Client: The target is a MerR family transcriptional regulator from Lactococcus: MKELKMPTIQEVSRKFKVSSSSIRFYERKGFLSIPRDKNGNRIFDEESLTRLELVLHYRTAGVSLEDIHEIFKNYMNHQVSVQLLKKTAQDLDNKIAELEKTRVFLADKIIFHEQLAQKEKG

The starting minibinder is: SEERERDEDIIEWMDRVLSEIIKYLKRLKATGVDIDEVPGNPEKGEMGREDIEEELADVERNIKNLNLTPEQRAEFEAMIAEIRRLLAQ

Structure prediction before any mutation:
């Protein structure tokens, strides 16, 4: 019977734009439980890929590895998850505010140099 | 053809991964960093000994399942040997 071909760790790494070392790291930390075939090859089934995607989204959002562990450990305790995610959201809001300041600075520098460039044409 | 194209993609990717590991290990050697003291945070590009050995194990498993030419097999075996040589230093 032909089964749906399961991707290799290299193919998953390319698709999700994450190093295979990071995938193995998440597995070692217990965030992923990826089944193995009889030859030791990882079986990236739908559940494993969904879990990997979730871990990656948390990491991109700035959730620490420690906080991800607590979220997964307390998966039925939604109050713990809300508290940890709110902390991360606040940190992200702070970073957005800093980026807005940088954007204003850049806009000012562009205007400054545009004005000088116009004077120098004369 | 889809199987052949998939195999060619895997081969190219493995070549790139092994080449990058060689470059990384040579950089550690040049800067005097002991591989056993690397924290092993792959998200920051810090591969420790265990990370590299796991990569080699996965590559060796993939090689068994691919129809490599003698030249391709020799190239992969040479890169793996070089990595092991660098790890032994």
């Amino acid at each position: 019977m032909k089964e749906l071909k399961m991707p290799t760790i290299q193919e998953v790494s390319r698709k999700f734009k994450v190093s295979s070392s990071s995938i193995r790291f998440y597995e070692r930390k217990g965030f992923l439980s990826i089944p193995r075939d009889k030859n030791g090859n990882r079986i990236f089934d739908e559940e494993s890929l969904t879990r990997l995607e979730l871990v990656l989204h948390y990491r991109t959002a700035g959730v620490s590895l420690e906080d991800i562990h607590e979220i997964f450990k307390n998966y039925m305790n939604h109050q713990v998850s809300v508290q940890l995610l709110k902390k991360t959201a606040q940190d992200l809001d702070n970073k957005i505010a800093e980026l807005e300041k940088t954007r204003v600075f850049l806009a000012d520098k562009i205007i400054f140099h545009e004005q000088l460039a116009q004077k120098e044409k004369g | 053809s889809e199987e052949r194209e998939r195999d060619e993609d895997i081969i190219e990717w493995m070549d790139r991964v092994l080449s990058e590991i060689i470059k990384y290990l040579k950089r550690l050697k040049a800067t005097g960093v002991d591989i056993d003291e690397v924290p092993g945070n792959p998200e920051k590009g810090e591969m420790g000994r265990e990370d590299i050995e796991e990569e080699l194990a996965d590559v060796e498993r993939n090689i068994k399942n691919l129809n490599l030419t003698p030249e391709q097999r020799a190239e992969f075996e040479a890169m793996i040997a070089e990595i092991r040589r660098l790890l032994a230093q």

Consultant: All structures here are models, and their implications for binding are predictions that no experiment has checked.

Client: What do D9E in the binder's first helix and D51E in its second do?

Consultant: They are predicted to be harmless. Glu9 forms a salt bridge with target Arg14, which Asp9 only grazes, while Glu51 keeps the bridge to target Arg28 and packs against it. Binder Glu50 also engages Arg28, yet the extra contacts bring no clear advantage, so the parent sequence stays.

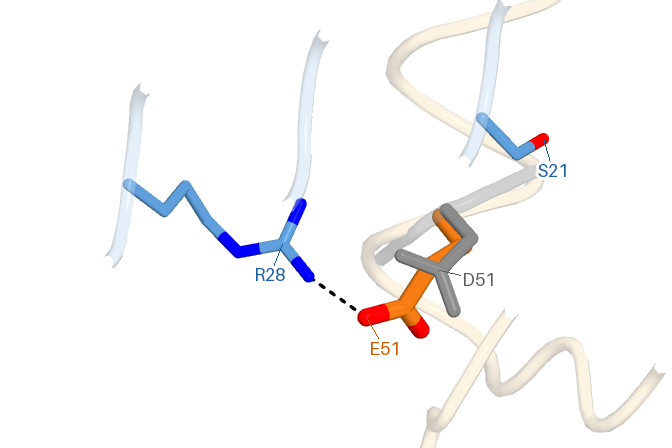
D51E near target Ser21 and Arg28, with the old side chain gray, the new one orange and target residues blue. Here and below, any dashes link polar atoms that lie close in one sampled model; the text counts only contacts that most of the models share.

Client: What about E3D in the first helix with E43A in the loop?

Consultant: This variant ranks worse and cannot be placed reliably. In the parent sequence, Glu3 pairs with target Lys5, while Glu43 hydrogen-bonds to target Tyr26 and bridges to Arg59. Alanine can do neither job, though the shorter Asp3 may also contribute.

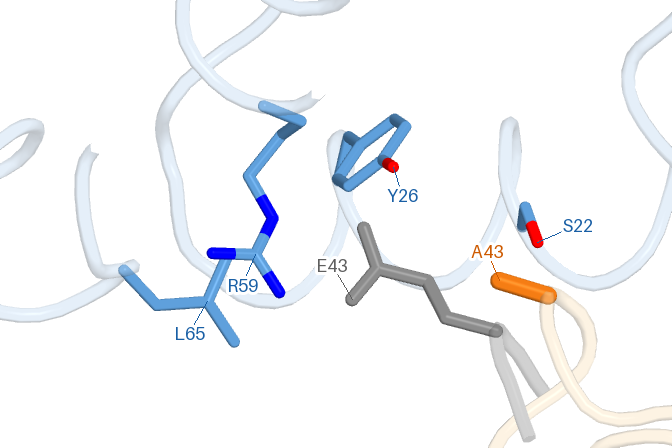
E43A overlaid on the parent pose, near target Ser22, Tyr26, Arg59 and Leu65.

Client: And E54R with D58L, both in the second helix?

Consultant: They come out behind, with no dependable pose. Glu54 normally pairs with target Arg28, and Asp58 with target Arg24 and Arg42. Removing two acids and adding a positive charge probably suits this basic patch poorly.

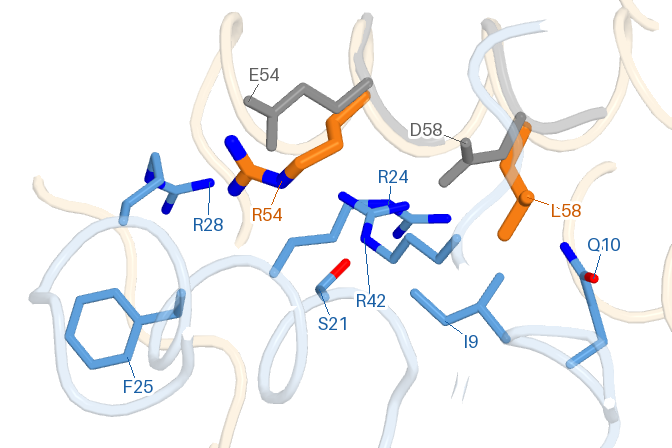
E54R and D58L overlaid on the parent pose, near target Arg24, Arg28 and Arg42.

Client: How does E55S fare in that helix?

Consultant: It ranks worse, and its placement is uncertain. Glu55 packs against target Arg24 and forms a salt bridge with it. Serine is short and neutral, so this single change suggests the bridge matters.

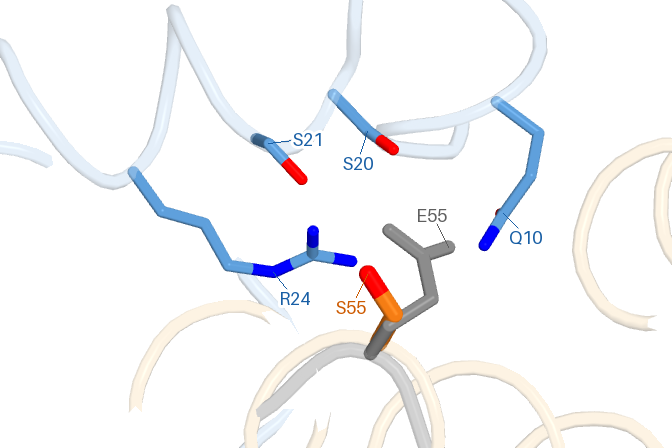
E55S overlaid on the parent pose, near target Ser20, Ser21 and Arg24.

Client: Suppose we combine G40S in the loop with I80V in the third helix.

Consultant: That ranks better and becomes the parent sequence. Gly40 only brushes target Phe25, whereas Ser40 hydrogen-bonds to target Arg28. Binder Glu50 also engages Arg28, while binder Asn62 loses its hydrogen bond to target Gln10. Neither residue at position 80 makes a lasting target contact, so serine is the plausible contributor, though it is not tested alone.

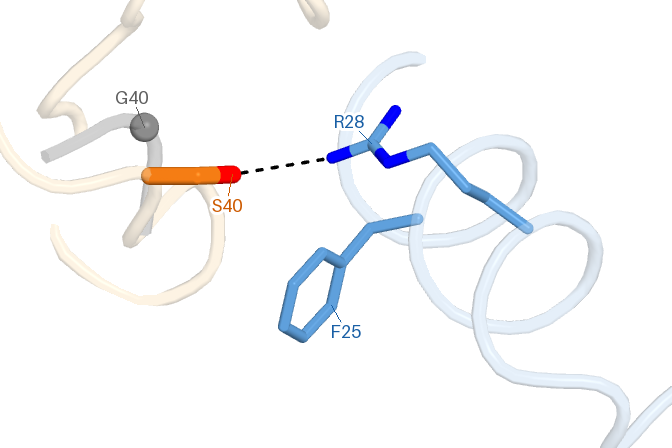
G40S beside target Phe25 and Arg28.

Client: What happens with M47T in the loop and D51Q?

Consultant: The variant falls far behind, without a trustworthy pose. Met47 has only a glancing contact with target Ser21, but Asp51 bridges to target Arg28. Neutral glutamine gives up that charge pairing, although threonine could also disturb the loop.

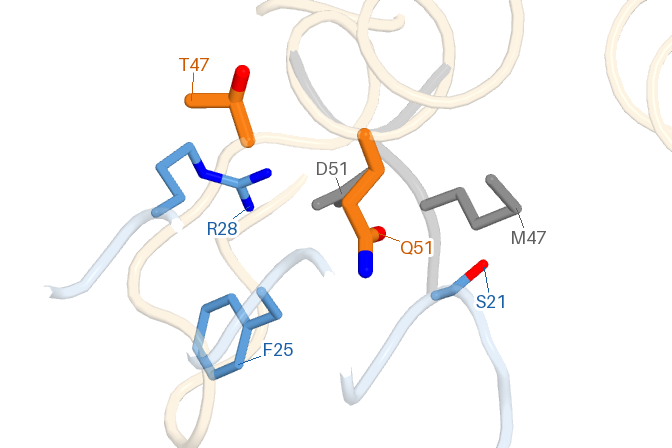
M47T and D51Q overlaid on the parent pose, near target Ser21, Phe25 and Arg28.

Client: How about E2W and R6L, early in the first helix?

Consultant: Together they are predicted to be harmful, leaving the pose unresolved. Glu2 pairs with target Lys5, while Arg6 bridges to target Glu11 and hydrogen-bonds to the backbone of target Met6. Hydrophobic replacements cannot reproduce those interactions.

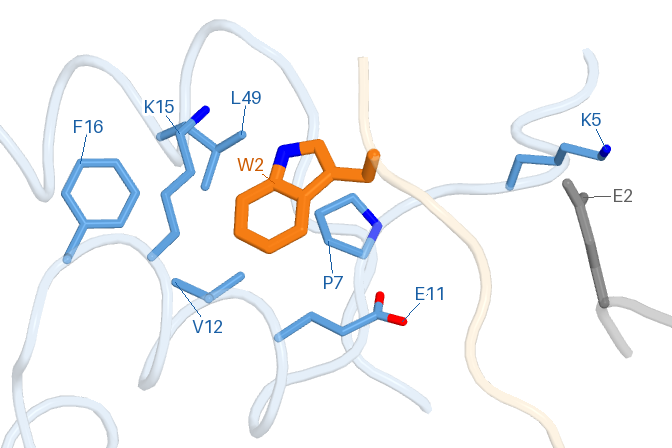
E2W overlaid on the parent pose, near target Lys5, Pro7 and Glu11.

Client: And R16E, farther along that helix?

Consultant: It ranks worse, with no reliable placement. Arg16 has no persistent contact with the target, so the contacts do not explain this result.

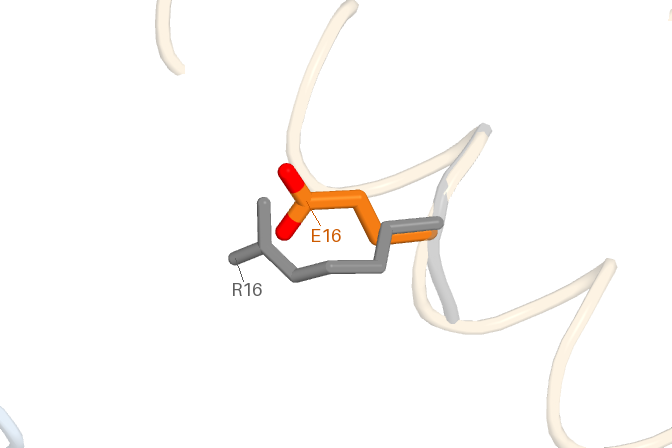
R16E overlaid on the parent pose, with no target residue close enough to draw.

Client: What does I10V do in the same helix?

Consultant: It ranks about the same, so the parent sequence stays. Ile10 skims target Thr8 and Gln10, and Val10 skims only Gln10. Such light contact apparently tolerates losing a methyl group.

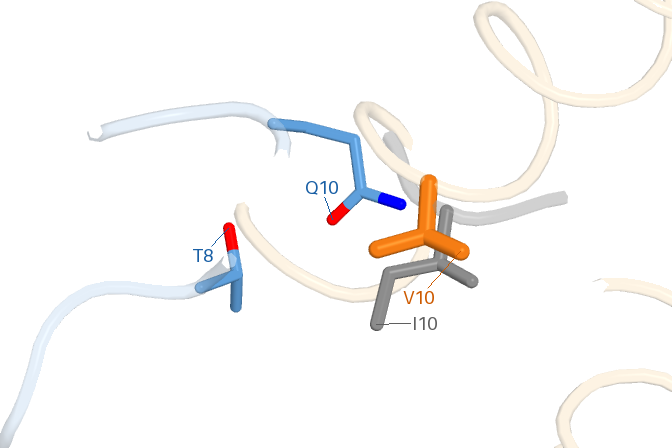
I10V beside target Thr8 and Gln10.

Client: Consider P42L in the loop with N65K in the second helix.

Consultant: That ranks far worse and yields no convincing pose. Pro42 rests against target Ser21 and Phe25, whereas Asn65 is only marginally near target Asn39 and Asn41. Proline may both shape the loop and fit that surface, but the lysine's effect cannot be separated.

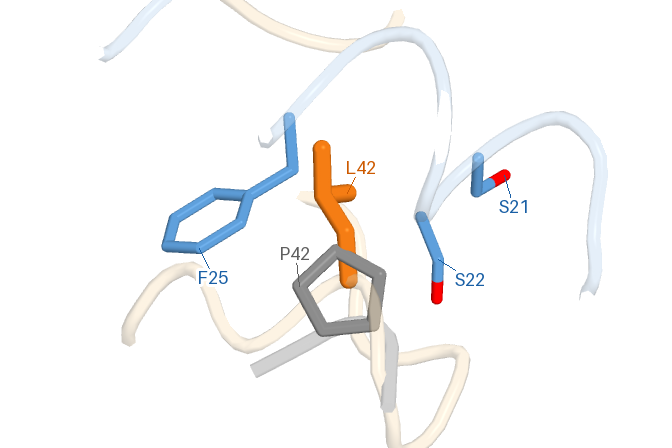
P42L beside target Ser21, Ser22 and Phe25.

Client: What about E55L?

Consultant: It comes out far behind, and the model cannot settle on a placement. Leucine removes the salt bridge from Glu55 to target Arg24. Together with the serine result, this suggests that bulk cannot replace negative charge here.

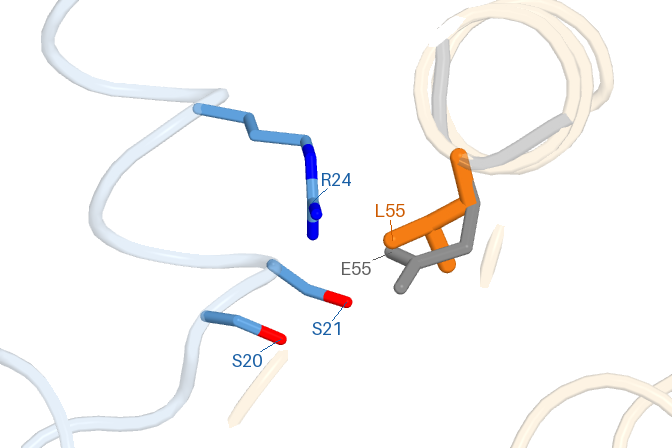
E55L overlaid on the parent pose, near target Ser20, Ser21 and Arg24.

Client: And D9I?

Consultant: This change is predicted to be helpful and enters the parent sequence. Asp9 has no stable contact, while Ile9 packs against target Gln10, Glu11 and Arg14, whose carbon stems can cradle a hydrophobic side chain. Binder Ile10 now packs against Gln10 and binder Glu55 hydrogen-bonds to the target's Ser21 backbone, although binder Glu50 loses its packing with target Arg28. Glutamate's salt bridge brought no clear gain earlier, so packing may matter more here.

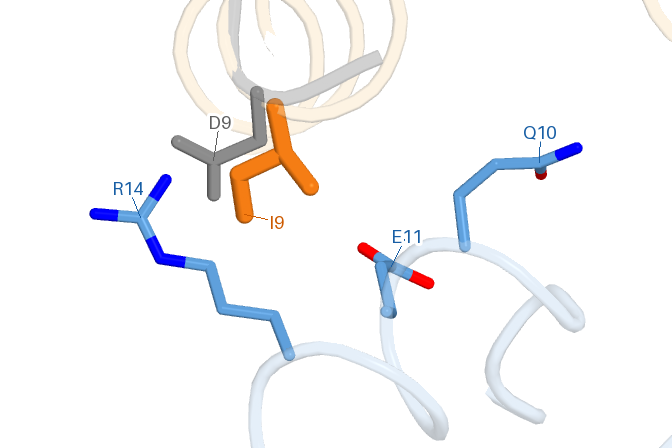
D9I near target Gln10, Glu11 and Arg14, with the old binder overlaid on the new pose.

Client: How do R6L and E55I do together?

Consultant: They rank far worse, with the pose in doubt. Arg6 normally links to target Met6 and Glu11. Glu55 hydrogen-bonds to target Ser20 and Ser21 and bridges to Arg24. Hydrophobic side chains give up both polar networks.

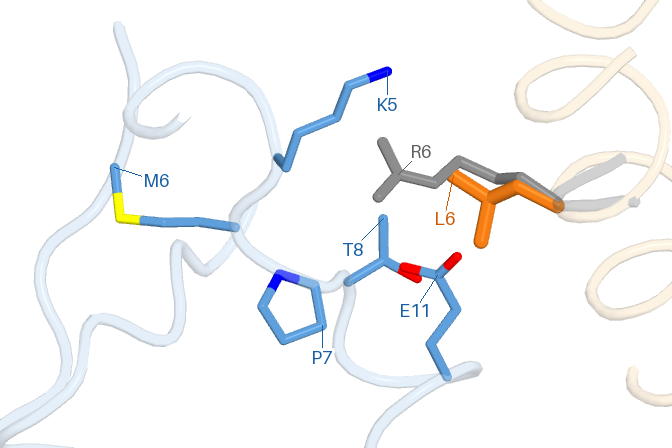
R6L overlaid on the parent pose, near target Met6, Thr8 and Glu11.

Client: What about P42V with N62D in the second helix?

Consultant: The pair lands far behind and has no secure placement. Pro42 packs against target Ser21 and Phe25, while Asn62 hardly reaches target Gln10. Losing proline is again the likelier cause, though again it has company.

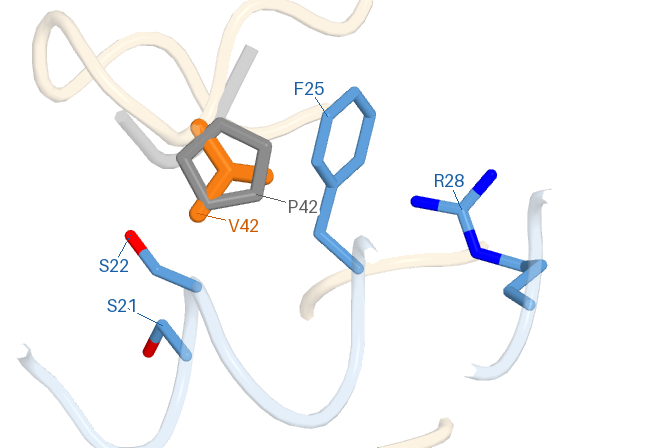
P42V beside target Ser21, Ser22, Phe25 and Arg28.

Client: And E12R in the first helix with E50M in the second?

Consultant: They are predicted to be very harmful, with no dependable pose. Glu12 only grazes target Arg14, and Glu50 target Arg28, so direct contacts explain little. A less negative binder may be less attracted to these arginines.

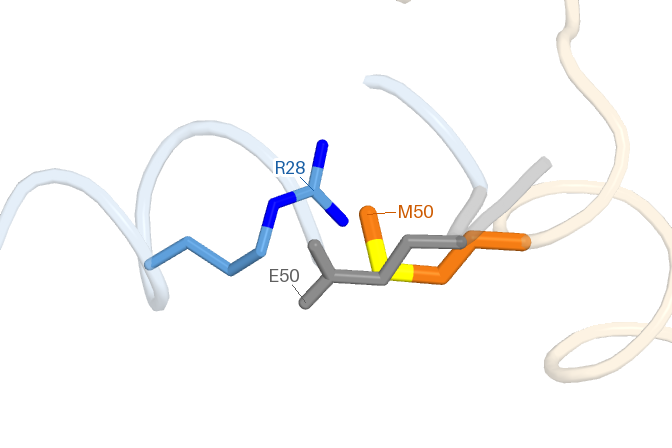
E50M beside target Arg28.

Client: What follows from I9V with E54R?

Consultant: The variant ranks far worse and cannot be positioned confidently. Valine may trim Ile9's packing against target Gln10, Glu11 and Arg14. Glu54 packs against target Arg24 and pairs with Arg28, so arginine would probably face repulsion there.

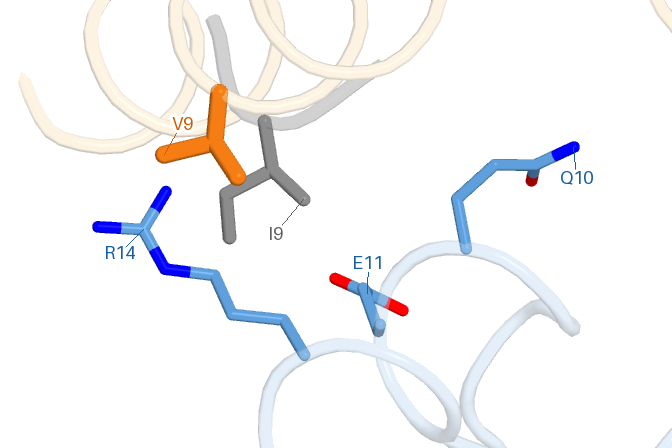
I9V overlaid on the parent pose, near target Gln10, Glu11 and Arg14.

Client: How about E43S with D51E?

Consultant: That comes out far behind, its placement unclear. Serine cannot keep Glu43's bridge to target Arg59 and may not reach Tyr26. Glu51 retains the charge that pairs Asp51 with target Arg28 and was tolerated earlier, so suspicion falls on position 43.

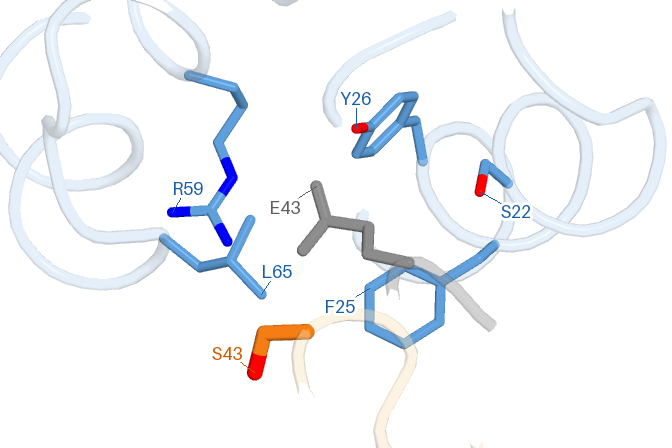
E43S overlaid on the parent pose, near target Phe25, Tyr26 and Arg59.

Client: What do M47L and E55D do?

Consultant: They rank far better and are carried into the parent sequence. Leu47, like methionine, just brushes target Ser21. Asp55 keeps the bridge to target Arg24 and hydrogen bonds to Ser20 and Ser21, losing only the bond to Ser21's backbone. Binder Pro42 gains packing with target Ser22, and binder Asp51 a backbone hydrogen bond with Arg24. The shorter acid may let the surfaces settle closer, but neither change is tested alone.

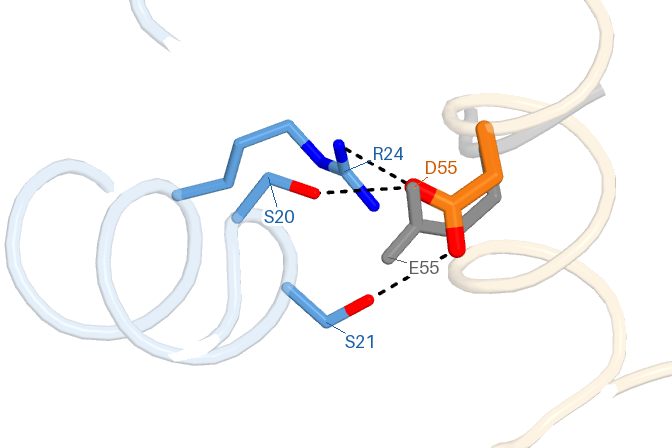
E55D beside target Ser20, Ser21 and Arg24.

Client: And S40D with E43I?

Consultant: This variant ranks far worse. Asp40 turns serine's hydrogen bond to target Arg28 into a salt bridge. Ile43 packs against target Ser22, Phe25 and Tyr26, but loses glutamate's hydrogen bond to Tyr26 and bridge to Arg59. Binder Arg6 also stops packing against target Thr8. The new contacts apparently fail to compensate.

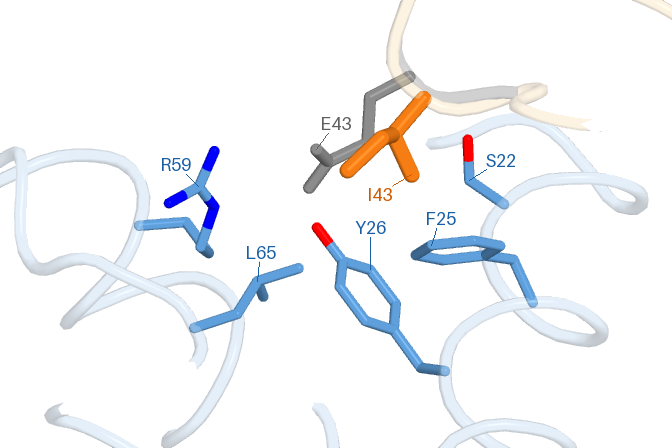
E43I beside target Ser22, Phe25, Tyr26, Arg59 and Leu65.

Client: Which design comes out best overall?

Consultant: The one carrying D9I, G40S, M47L, E55D and I80V, which ranks far better than the start and has a confidently predicted interface: SEERERDEIIIEWMDRVLSEIIKYLKRLKATGVDIDEVPSNPEKGELGREDIEEDLADVERNIKNLNLTPEQRAEFEAMVAEIRRLLAQ

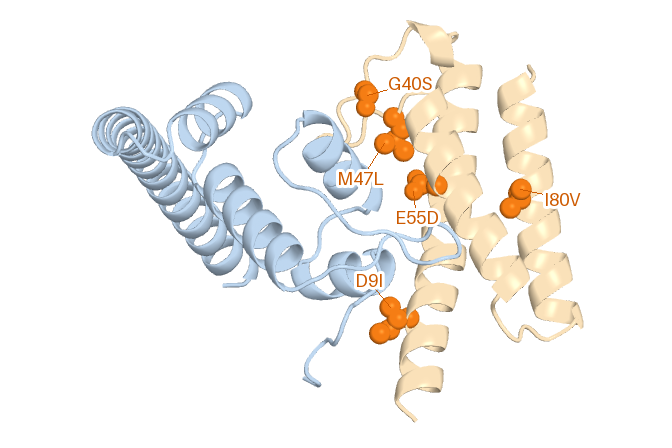
The final complex, with the target pale blue, the binder pale orange and changed side chains as orange spheres.

Client: What does this target want from a binder?

Consultant: The predictions favor an acidic second helix, with Glu54, Asp55 and Asp58 around target Arg24, and Asp51 facing target Arg28. Position 55 has the clearest evidence for needing an acid, and the best design uses aspartate, which also bonds to target Ser20 and Ser21.

In the loop, they favor Ser40 bonding to target Arg28, Pro42 against target Phe25, and Glu43 reaching target Tyr26 and Arg59. In the first helix, they favor Arg6 pairing with target Glu11 and hydrophobic Ile9 against target Glu11 and Arg14, with Ile10 and Trp13 packing on target Gln10.

They disfavor neutral residues at 43 and 55, arginine at 54, leucine at 6, glutamate at 16 and replacing Pro42, although much of that evidence comes from paired changes.